Mutating an antibody Fv against a PfkB carbohydrate kinase domain protein

The starting design was an antibody Fv set against a carbohydrate kinase PfkB domain-containing protein. All structures and outcomes here were predicted by computer, and none was tested in the lab. Residues are numbered sequentially along each chain.

Target: MKQERMAEKILPCMPFLDFFMPNLEEAQMITGLSDPEQMCSFFLEAGAKHVVLKMGARGSLLIGADGSRVRVPAFKVEVVDTTGCGDAWSAGFIAGLSRNLSLSEAAHLGSACGSLVASGLGSDAGIIDYESTQLFMATTPTLPLLD

Starting design: VH: DVQLQESGPSLVKPSQTLSLTCSVTGDSKKIFFLSWIRKFPGNRLEYMGYVDKSGSTNYNPSLKSRISITRDTSKNQYYLDLNSVTTEDTATYYCANRLLKYWGQGTLVTVSA VL: DIVLTQSPATLSVTPGNSVSLSCRASQSVSVLLHWYQQKSHESPRLLIKYASILESGIPSRFSGSGSGTDFTLSINSVETEDFGMYFCQQNSKNTSTFGGGTKLEIK

Co-folded model of the target and the binder:
Amino acid sequence: MKQERMAEKILPCMPFLDFFMPNLEEAQMITGLSDPEQMCSFFLEAGAKHVVLKMGARGSLLIGADGSRVRVPAFKVEVVDTTGCGDAWSAGFIAGLSRNLSLSEAAHLGSACGSLVASGLGSDAGIIDYESTQLFMATTPTLPLLD
Amino acid sequence: DVQLQESGPSLVKPSQTLSLTCSVTGDSKKIFFLSWIRKFPGNRLEYMGYVDKSGSTNYNPSLKSRISITRDTSKNQYYLDLNSVTTEDTATYYCANRLLKYWGQGTLVTVSA
Amino acid sequence: DIVLTQSPATLSVTPGNSVSLSCRASQSVSVLLHWYQQKSHESPRLLIKYASILESGIPSRFSGSGSGTDFTLSINSVETEDFGMYFCQQNSKNTSTFGGGTKLEIK
């Protein structure tokens, strides 16, 4: 029921989306697929121009209809609360694009924003400072990419 | 746009392997999954399976012991092998993408002694 | 496997009248249900994707509805070019399946 309503609302929008940025659970619910690359392929086939699959500690996968592909690690942080991490990821990514960063650079910025929120460093403020985020990225190791 | 075209023999003897090729031309990057479908006499369609860009496959369980779907990325070609055919495998064979928007023209394969 | 049951098997209609074709799934397929038309000696043509989305280039007299297990393809004011076979297909699980088809023929 809820899976059907989400898919019914989201799938007609795909041809109009430059970026569709689901988390793994949402993508699984809509597509019924288990493989991250197949989930991205599903949404590209449905009409999205780019798909960003956010997979938490496993990092993120960006695939474009134009053939672009970016695999982004999560940053190694002590996780306090994952609430809002996906939204922070998306906000950081959009902020990177608005600064004319490359897809890869914007995706790394998104990953940093998500990791900062997961560690509690930005969640209550609701604001992620660009310069502080860049310092975090420069000084914080990333988790290994496993897929 | 994308064009798909099946090729291969039109006649195969029972117990042999049916082998078909799907050639993809045009904007091949729009093909994320490549499927094989067959239509039996009497207008029944059967989804045979697919292969994705990584080479991972999904097969119809009724065919699982006999079917192989593969790809050659350098040639933009996809292959169907169906082993140990019988006359019940006589059908028109199609390749298509997973959403089944792009279809080949189909090729009739007759299995007879 | 998810069984798709199409009804009726044959539907006779006078051009200008409207029809509805049914497809029922043995278990939920969400909205991952698609409708195809196949005329003699042609490849199938996608009409409706994701239960209700009209494919580009398909006349607006075609529409689809439903989710879960019960789906309907509607054709308002059938034209002579609409006669042929109609199939539903689901791709919500690992193995995709087709319905048995409905033949739309002139009355």
């Amino acid at each position: 029921m809820k899976q059907e309503r989400m898919a019914e609302k989201i799938l007609p929008c795909m041809p109009f989306l430059d970026f569709f940025m689901p988390n793994l659970e949402e993508a699984q619910m809509i597509t019924g697929l288990s493989d991250p690359e197949q989930m991205c392929s599903f949404f590209l086939e449905a009409g999205a121009k780019h798909v960003v699959l956010k997979m938490g500690a496993r990092g993120s996968l960006l695939i474009g209809a134009d053939g672009s592909r970016v695999r982004v690690p999560a940053f190694k942080v002590e996780v306090v609360d994952t609430t809002g991490c996906g939204d922070a990821w998306s906000a950081g990514f959009i902020a990177g694009l608005s600064r004319n960063l490359s897809l890869s650079e914007a995706a790394h910025l998104g990953s940093a924003c998500g990791s900062l929120v997961a560690s509690g460093l930005g969640s209550d403020a609701g604001i992620i400072d660009y310069e502080s985020t860049q310092l975090f990225m420069a000084t914080t190791p990333t988790l290994p990419l496993l897929d | 746009d994308v064009q798909l075209q099946e090729s291969g023999p039109s006649l195969v003897k029972p117990s042999q392997t049916l082998s078909l090729t799907c050639s993809v031309t045009g904007d091949s990057k729009k093909i994320f999954f490549l499927s094989w479908i067959r239509k039996f006499p009497g207008n029944r369609l059967e989804y045979m399976g697919y292969v994705d860009k990584s080479g991972s496959t999904n097969y119809n369980p009724s065919l699982k012991s006999r079917i192989s779907i593969t790809r050659d990325t350098s040639k933009n070609q996809y292959y169907l092998d169906l082993n140990s055919v019988t006359t019940e495998d006589t059908a028109t064979y199609y390749c298509a993408n997973r959403l089944l928007k792009y279809w080949g023209q189909g090729t009739l394969v007759t299995v007879s002694a | 496997d998810i069984v798709l049951t199409q009804s009726p098997a044959t539907l006779s209609v006078t051009p200008g009248n409207s029809v509805s074709l049914s497809c029922r799934a043995s278990q939920s397929v969400s909205v991952l249900l698609h409708w195809y038309q196949q005329k003699s000696h042609e490849s199938p043509r996608l009409l409706i994707k994701y239960a209700s989305i009209l494919e580009s280039g398909i006349p607006s007299r075609f529409s689809g509805s439903g989710s879960g297990t019960d789906f309907t393809l509607s054709i308002n004011s059938v034209e002579t070019e609409d006669f042929g076979m109609y199939f539903c297909q689901q791709n919500s699980k690992n193995t995709s399946t087709f319905g048995g088809g409905t033949k739309l023929e002139i009355k």

The heavy chain sat on the target helix that carries Q38, S41, L44 and E45. Heavy F32 and F33 lay against it, heavy D52 hydrogen-bonded to target Q38, and the backbone of heavy L99 bonded to target E45. The light chain reached target F42 and A46 on the same helix and also covered the helical stretch from target E4 to P12. Each candidate was made from the working design, meaning the best so far, and compared with it.

1. The first candidate combined heavy Y50->F + heavy S56->E + light Y50->P. The two heavy residues had only grazed the target around Q38, while light Y50, in CDR-L2, rested on target L11 and A46. The variant's predicted affinity decreased sharply, and it was dropped. The pose shifted: heavy F50 met target L33 and Q38, light P50 met target E8 and L11, and the light chain lost contacts with target E4 and F42. Proline may have distorted its loop, but no single mutation could be blamed.

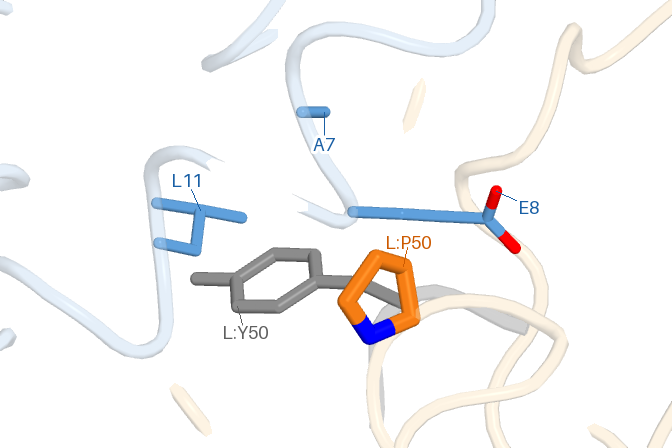
Light Y50->P near target A7, E8 and L11, with the old binder laid onto the new pose, the old side chain gray, the new one orange and target residues blue. Each close-up shows one of several predicted models, with close polar atoms joined by dashes; the text counts only contacts that most of the models share.

2. Heavy F32->V shrank a CDR-H1 residue that lay against target S41 and L44. The binder bearing it was predicted to stick far worse than the working design, which stayed unchanged. Valine still touched S41 but no longer packed against L44. The short, branched side chain probably could not cover the hydrophobic surface that the ring had reached.

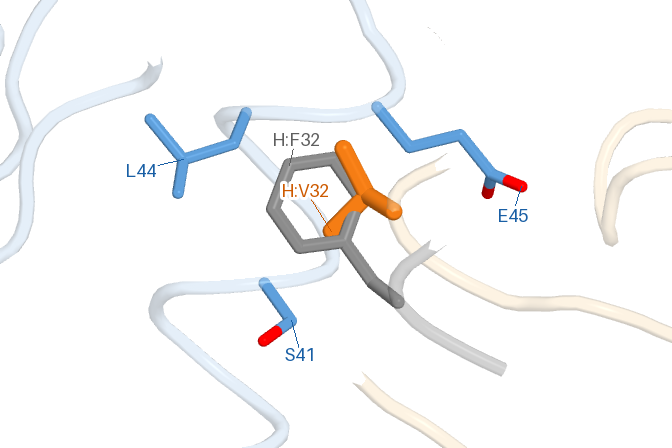
Heavy F32->V beside target S41, L44 and E45.

3. Next came heavy F33->Y + light S30->N + light L32->Y. Heavy F33 had rested on target Q38 and S41, light S30 had skimmed target Q3, E4 and A7, and light L32 had leaned on target F42. The computed effect on binding was strongly negative, and the set was discarded. All three new residues made hydrogen bonds, but the pose moved, light Y32 traded target F42 for L11, and heavy F32 came off target L44. The added polar contacts apparently did not repay the disturbed packing.

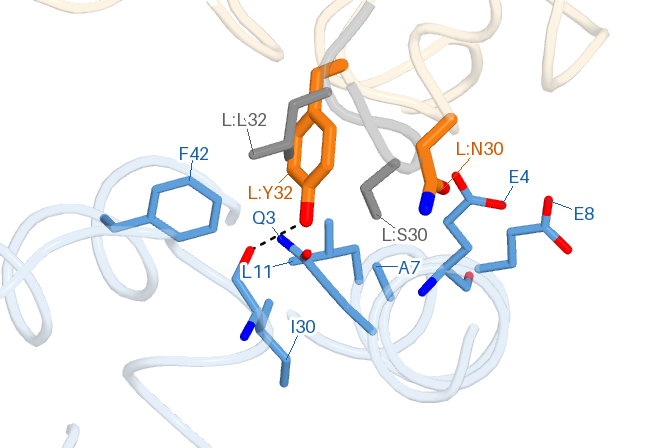
Light L32->Y + light S30->N among target E4, A7, L11, I30 and F42.

4. This candidate carried light I53->T + light K93->G + light N94->D. I53, in CDR-L2, had sat against target P12, and the two CDR-L3 residues had no lasting contact. Modelling suggested better binding to the target, and all three mutations entered the working design. Light G93 formed a backbone-to-backbone hydrogen bond with target T31, while light T53 and D94 made only glancing contacts. Heavy Y50 also gained a hydrogen bond to target Q38, and heavy F32 reached target A65. Glycine may have let CDR-L3 approach more closely, though this candidate did not separate the contributions.

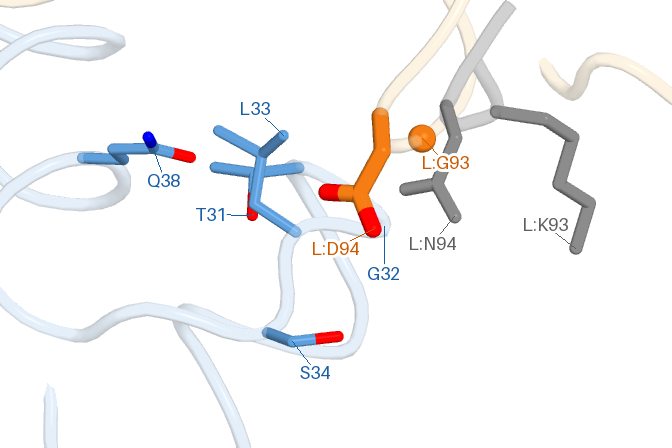
Light N94->D + light K93->G beside target T31, G32, L33, S34 and Q38.

5. Heavy S56->G removed a CDR-H2 side chain that only brushed target Q38. Put simply, the binder was expected to stick about as before, so serine stayed. Glycine kept the same faint contact, suggesting that the serine hydroxyl added little.

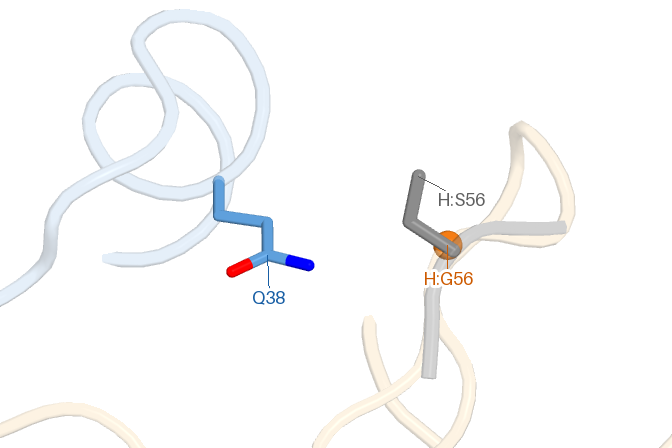
Heavy S56->G near target Q38.

6. Heavy L99->R changed a CDR-H3 residue that both pressed against target E45 and hydrogen-bonded to it through the backbone. Predicted affinity fell steeply, and leucine was retained. Arginine still lay against E45, but the backbone bond was gone and no salt bridge replaced it. An opposite charge can look like a natural partner for glutamate, yet this one seemed to depend more on the placement of the loop's backbone.

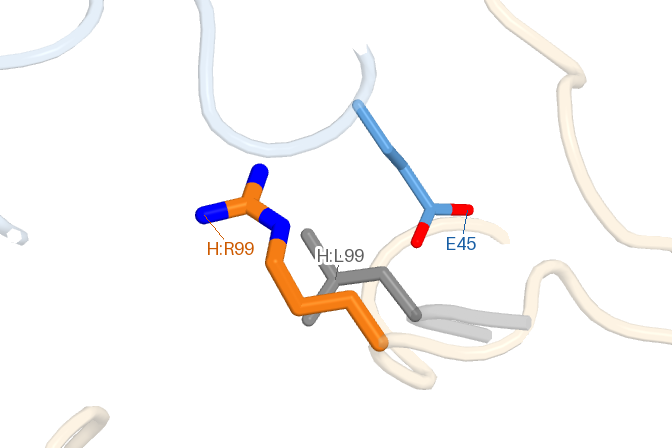
Heavy L99->R beside target E45.

7. Heavy F32->H + light S30->T + light V31->I altered the first CDR of each chain. Heavy F32 had covered target L44, E45 and A65, light S30 had skimmed target Q3, E4 and A7, and light V31 had rested on target A7 and E8. This binder was predicted to stick worse than the working design and was set aside. Histidine contacted target S41, L44 and E45 but not A65, while light T30 settled on target Q3 and E4 and light I31 added target L11. A smaller, more polar ring beside L44 was a plausible cause, although it was not tested alone.

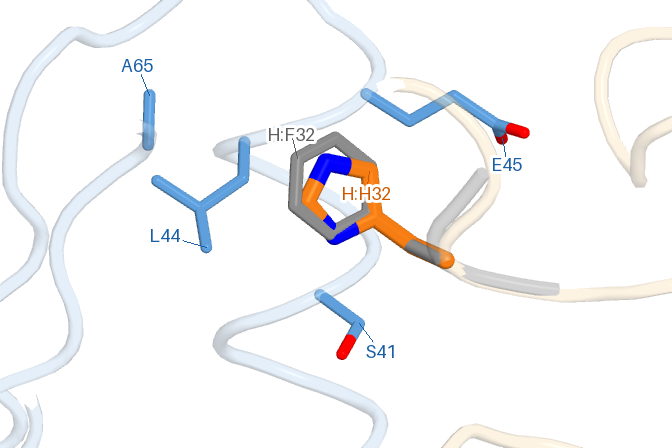
Heavy F32->H among target S41, L44, E45 and A65.

8. Light G93->Y put a large ring on the residue whose backbone bonded to target T31. The modelled effect on binding was negative, and glycine stayed. Tyrosine lost that bond and merely grazed target G32. Heavy F32 also left target A65, and heavy N58 lost its hydrogen bond to target Q38. Neither lysine nor tyrosine had made the backbone bond here, which suggested that it needed glycine's small size or flexibility.

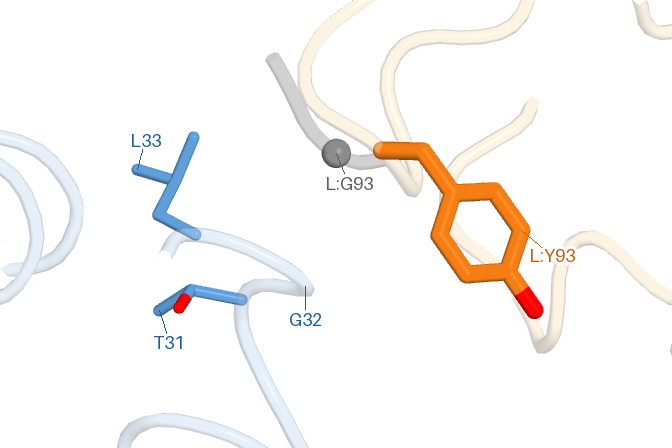
Light G93->Y next to target T31, G32 and L33.

9. Heavy N97->Y replaced a CDR-H3 asparagine that hydrogen-bonded to target E45. The prediction pointed to much poorer binding, and the mutation was rejected. The complex could not be modelled reliably, so there were no new contacts to interpret. Possibly the bulky ring did not fit where the small amide had met the glutamate.

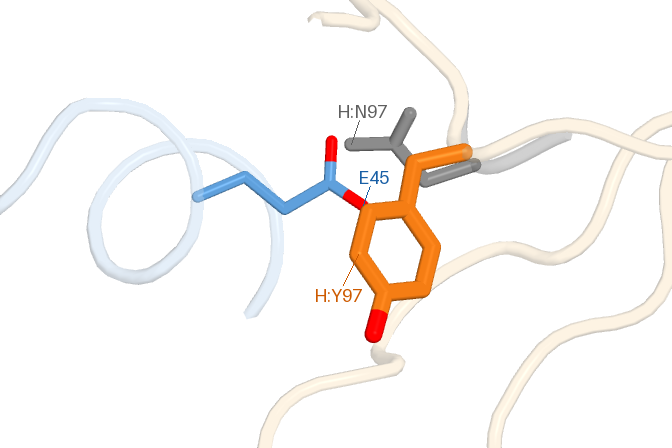
Heavy N97->Y with target E45.

10. Light S92->Y enlarged a CDR-L3 residue that had no consistent contact with the target. In the prediction, it made the binder stick more tightly, and it joined the working design. The ring lay over target T31 and G32, and the tyrosine hydrogen-bonded to the backbone of target M29. Elsewhere, light V31 reached target E4, light Y50 reached target P12, and light S52 bonded to target E8. The gain likely came from covering unused surface, perhaps helped by a closer seating of the light chain.

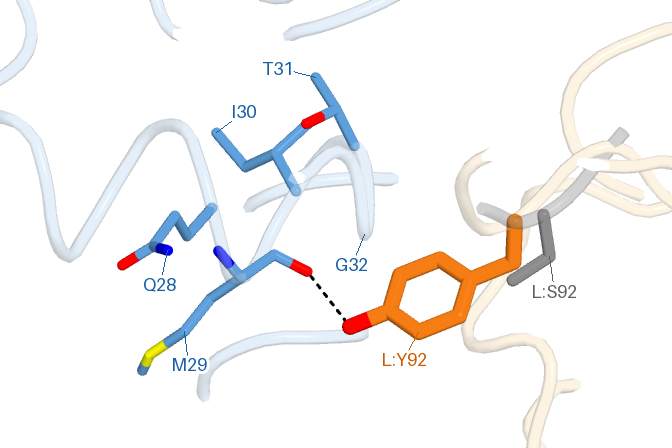
Light S92->Y beside target Q28, M29, I30, T31 and G32.

11. Light Y92->F took the hydroxyl off the tyrosine that bonded to target M29 and covered T31 and G32. Predicted affinity was maintained, and with no clear gain the working design kept tyrosine. Phenylalanine preserved the packing without the hydrogen bond, so the ring seemed to supply most of the benefit at this position.

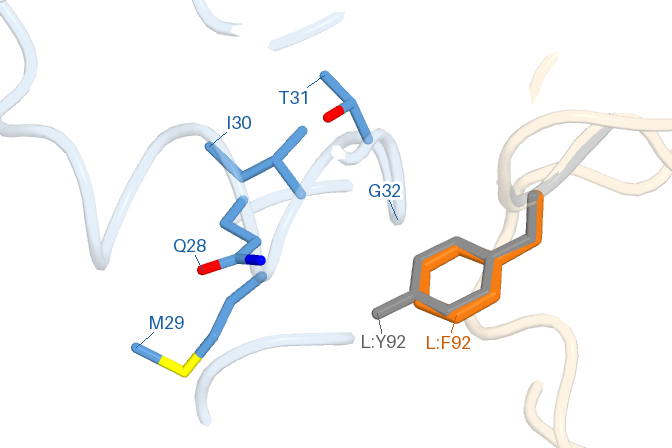
Light Y92->F beside target Q28, M29, I30, T31 and G32.

12. Light Y50->I exchanged the CDR-L2 ring on target L11 and P12 for a branched aliphatic side chain. The binder bearing it was expected to stick worse than the working design, and it was not kept. Isoleucine touched the same target residues, though heavy F32 lost target A65. The local contacts did not explain the drop; a broad ring may simply have covered this patch better.

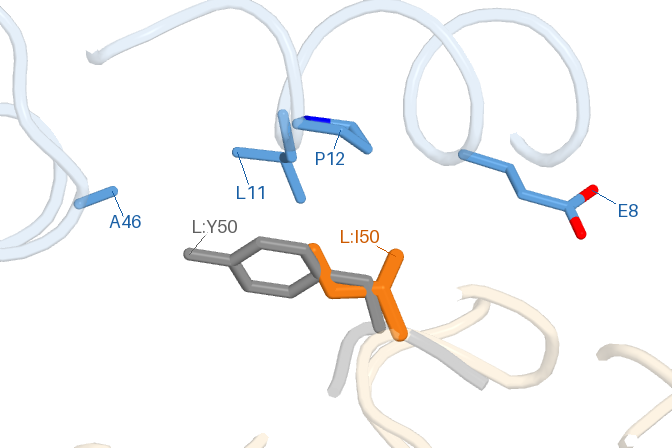
Light Y50->I among target E8, L11, P12 and A46.

13. Heavy K29->T removed a charge from CDR-H1, where lysine by now only brushed target A65. The computed effect on binding was neutral, and lysine remained. Threonine made no lasting contact, and heavy N97 lost its packing against target E45 without evident cost. Heavy position 29 appeared to be peripheral.

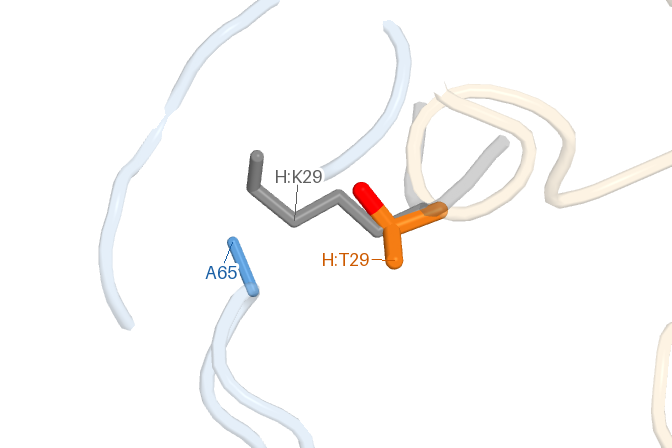
Heavy K29->T near target A65.

14. Light V31->I, this time alone, lengthened a CDR-L1 side chain resting on target E4, A7 and E8. Modelling suggested essentially unchanged binding, so valine stayed. Isoleucine traded target E4 for L11, while light Y50 and T53 eased off target P12 and light S52 lost its bond to target E8. Gains and losses may have balanced. This also pointed toward the other two mutations in candidate 7, although the working design had changed since then.

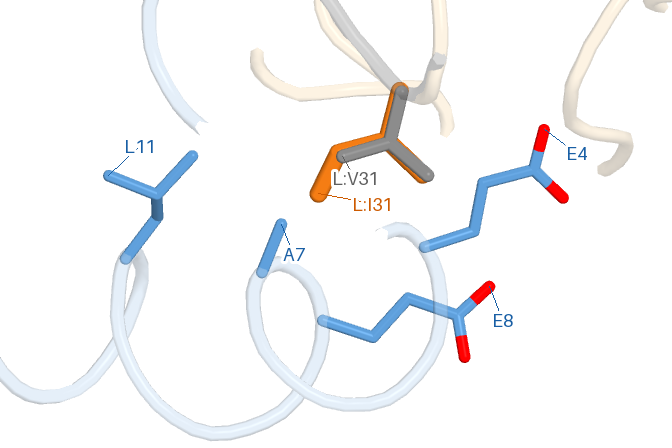
Light V31->I among target E4, A7, E8 and L11.

15. Heavy S56->G came up again, now with light Y92 present and the serine still only just reaching target Q38. The binder was predicted to hold on much as before, and the mutation was not carried forward. Glycine again grazed Q38, supporting the view that this serine did little in either background.

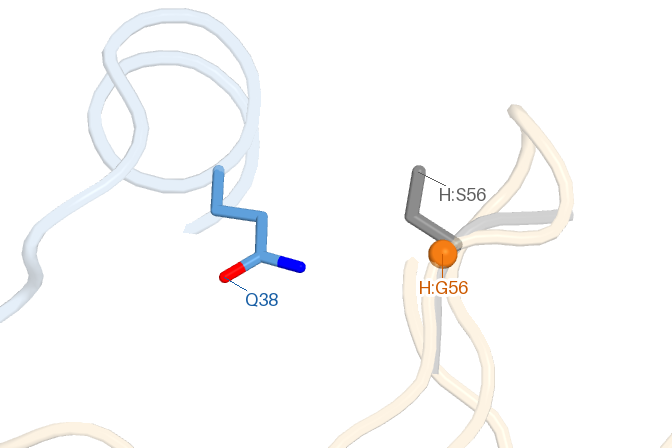
Heavy S56->G beside target Q38.

16. Light S52->K placed a positive charge where a CDR-L2 serine hydrogen-bonded to target E8. The variant's predicted affinity held about level, and serine was kept. Lysine lay along E8 and formed a salt bridge with it, while light Y50 lost target P12. Surface salt bridges often give little net gain, because both charges must shed water and a flexible side chain must settle, and that may have applied here.

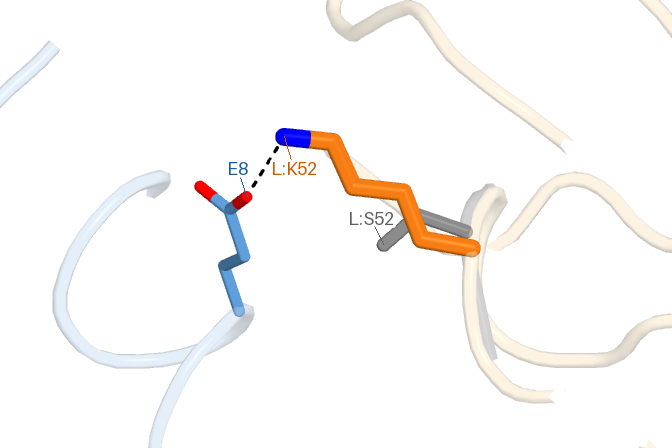
Light S52->K beside target E8.

17. Light D94->S shortened a CDR-L3 residue that hydrogen-bonded to both the backbone and the side chain of target S34. This binder was predicted to stick about as well as the working design, which kept aspartate. Serine only skimmed target L33, and heavy F32, F33 and N58 lost contacts with target A65, F42 and Q38, respectively. The contacts alone would have implied a drop, so these were probably dispensable.

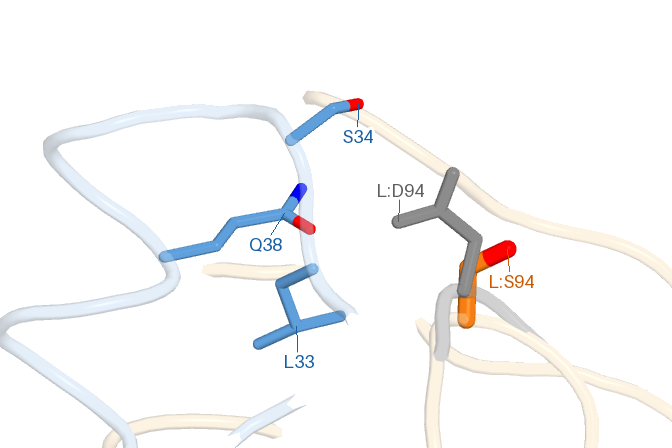
Light D94->S near target L33, S34 and Q38.

The best design overall was candidate 10, carrying light I53->T + light S92->Y + light K93->G + light N94->D with an unchanged heavy chain. It was predicted to bind better than the start, and its interface was modelled with confidence.

Final design: VH: DVQLQESGPSLVKPSQTLSLTCSVTGDSKKIFFLSWIRKFPGNRLEYMGYVDKSGSTNYNPSLKSRISITRDTSKNQYYLDLNSVTTEDTATYYCANRLLKYWGQGTLVTVSA VL: DIVLTQSPATLSVTPGNSVSLSCRASQSVSVLLHWYQQKSHESPRLLIKYASTLESGIPSRFSGSGSGTDFTLSINSVETEDFGMYFCQQNYGDTSTFGGGTKLEIK

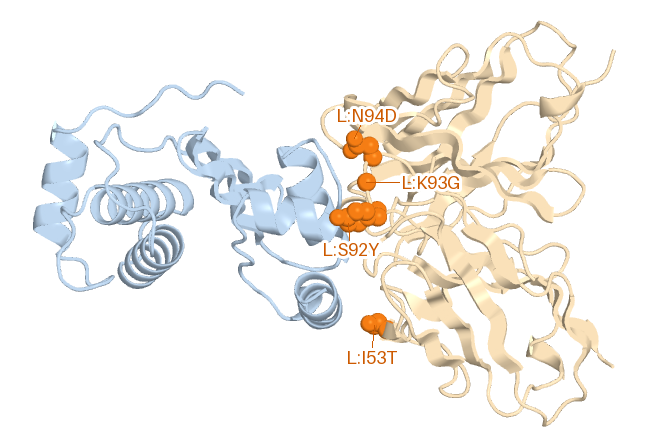
The whole final complex, with the target pale blue, the binder pale orange and the side chains that differ from the start as orange spheres.

Against this target, the predictions favored a heavy chain that held target E45 through the small amide of N97 and the backbones of R98 and L99. They favored phenylalanine at heavy 32 over target L44, with heavy F33 alongside and heavy Y50, D52 and N58 offering hydrogen bonds to target Q38. On the light chain, they favored an aromatic ring at 92 over target T31 and G32, glycine at 93 for the backbone bond to target T31, and tyrosine at 50 over target L11 and P12. Light T53 was never tested alone.

Heavy 29 and 56 and light 31, 52 and 94 tolerated the single mutations tried, and even a new salt bridge to target E8 brought no predicted gain. The changes to avoid, as modelled, were a bulky ring at heavy 97 or light 93, arginine at heavy 99, and smaller aliphatic side chains in place of the rings at heavy 32 and light 50.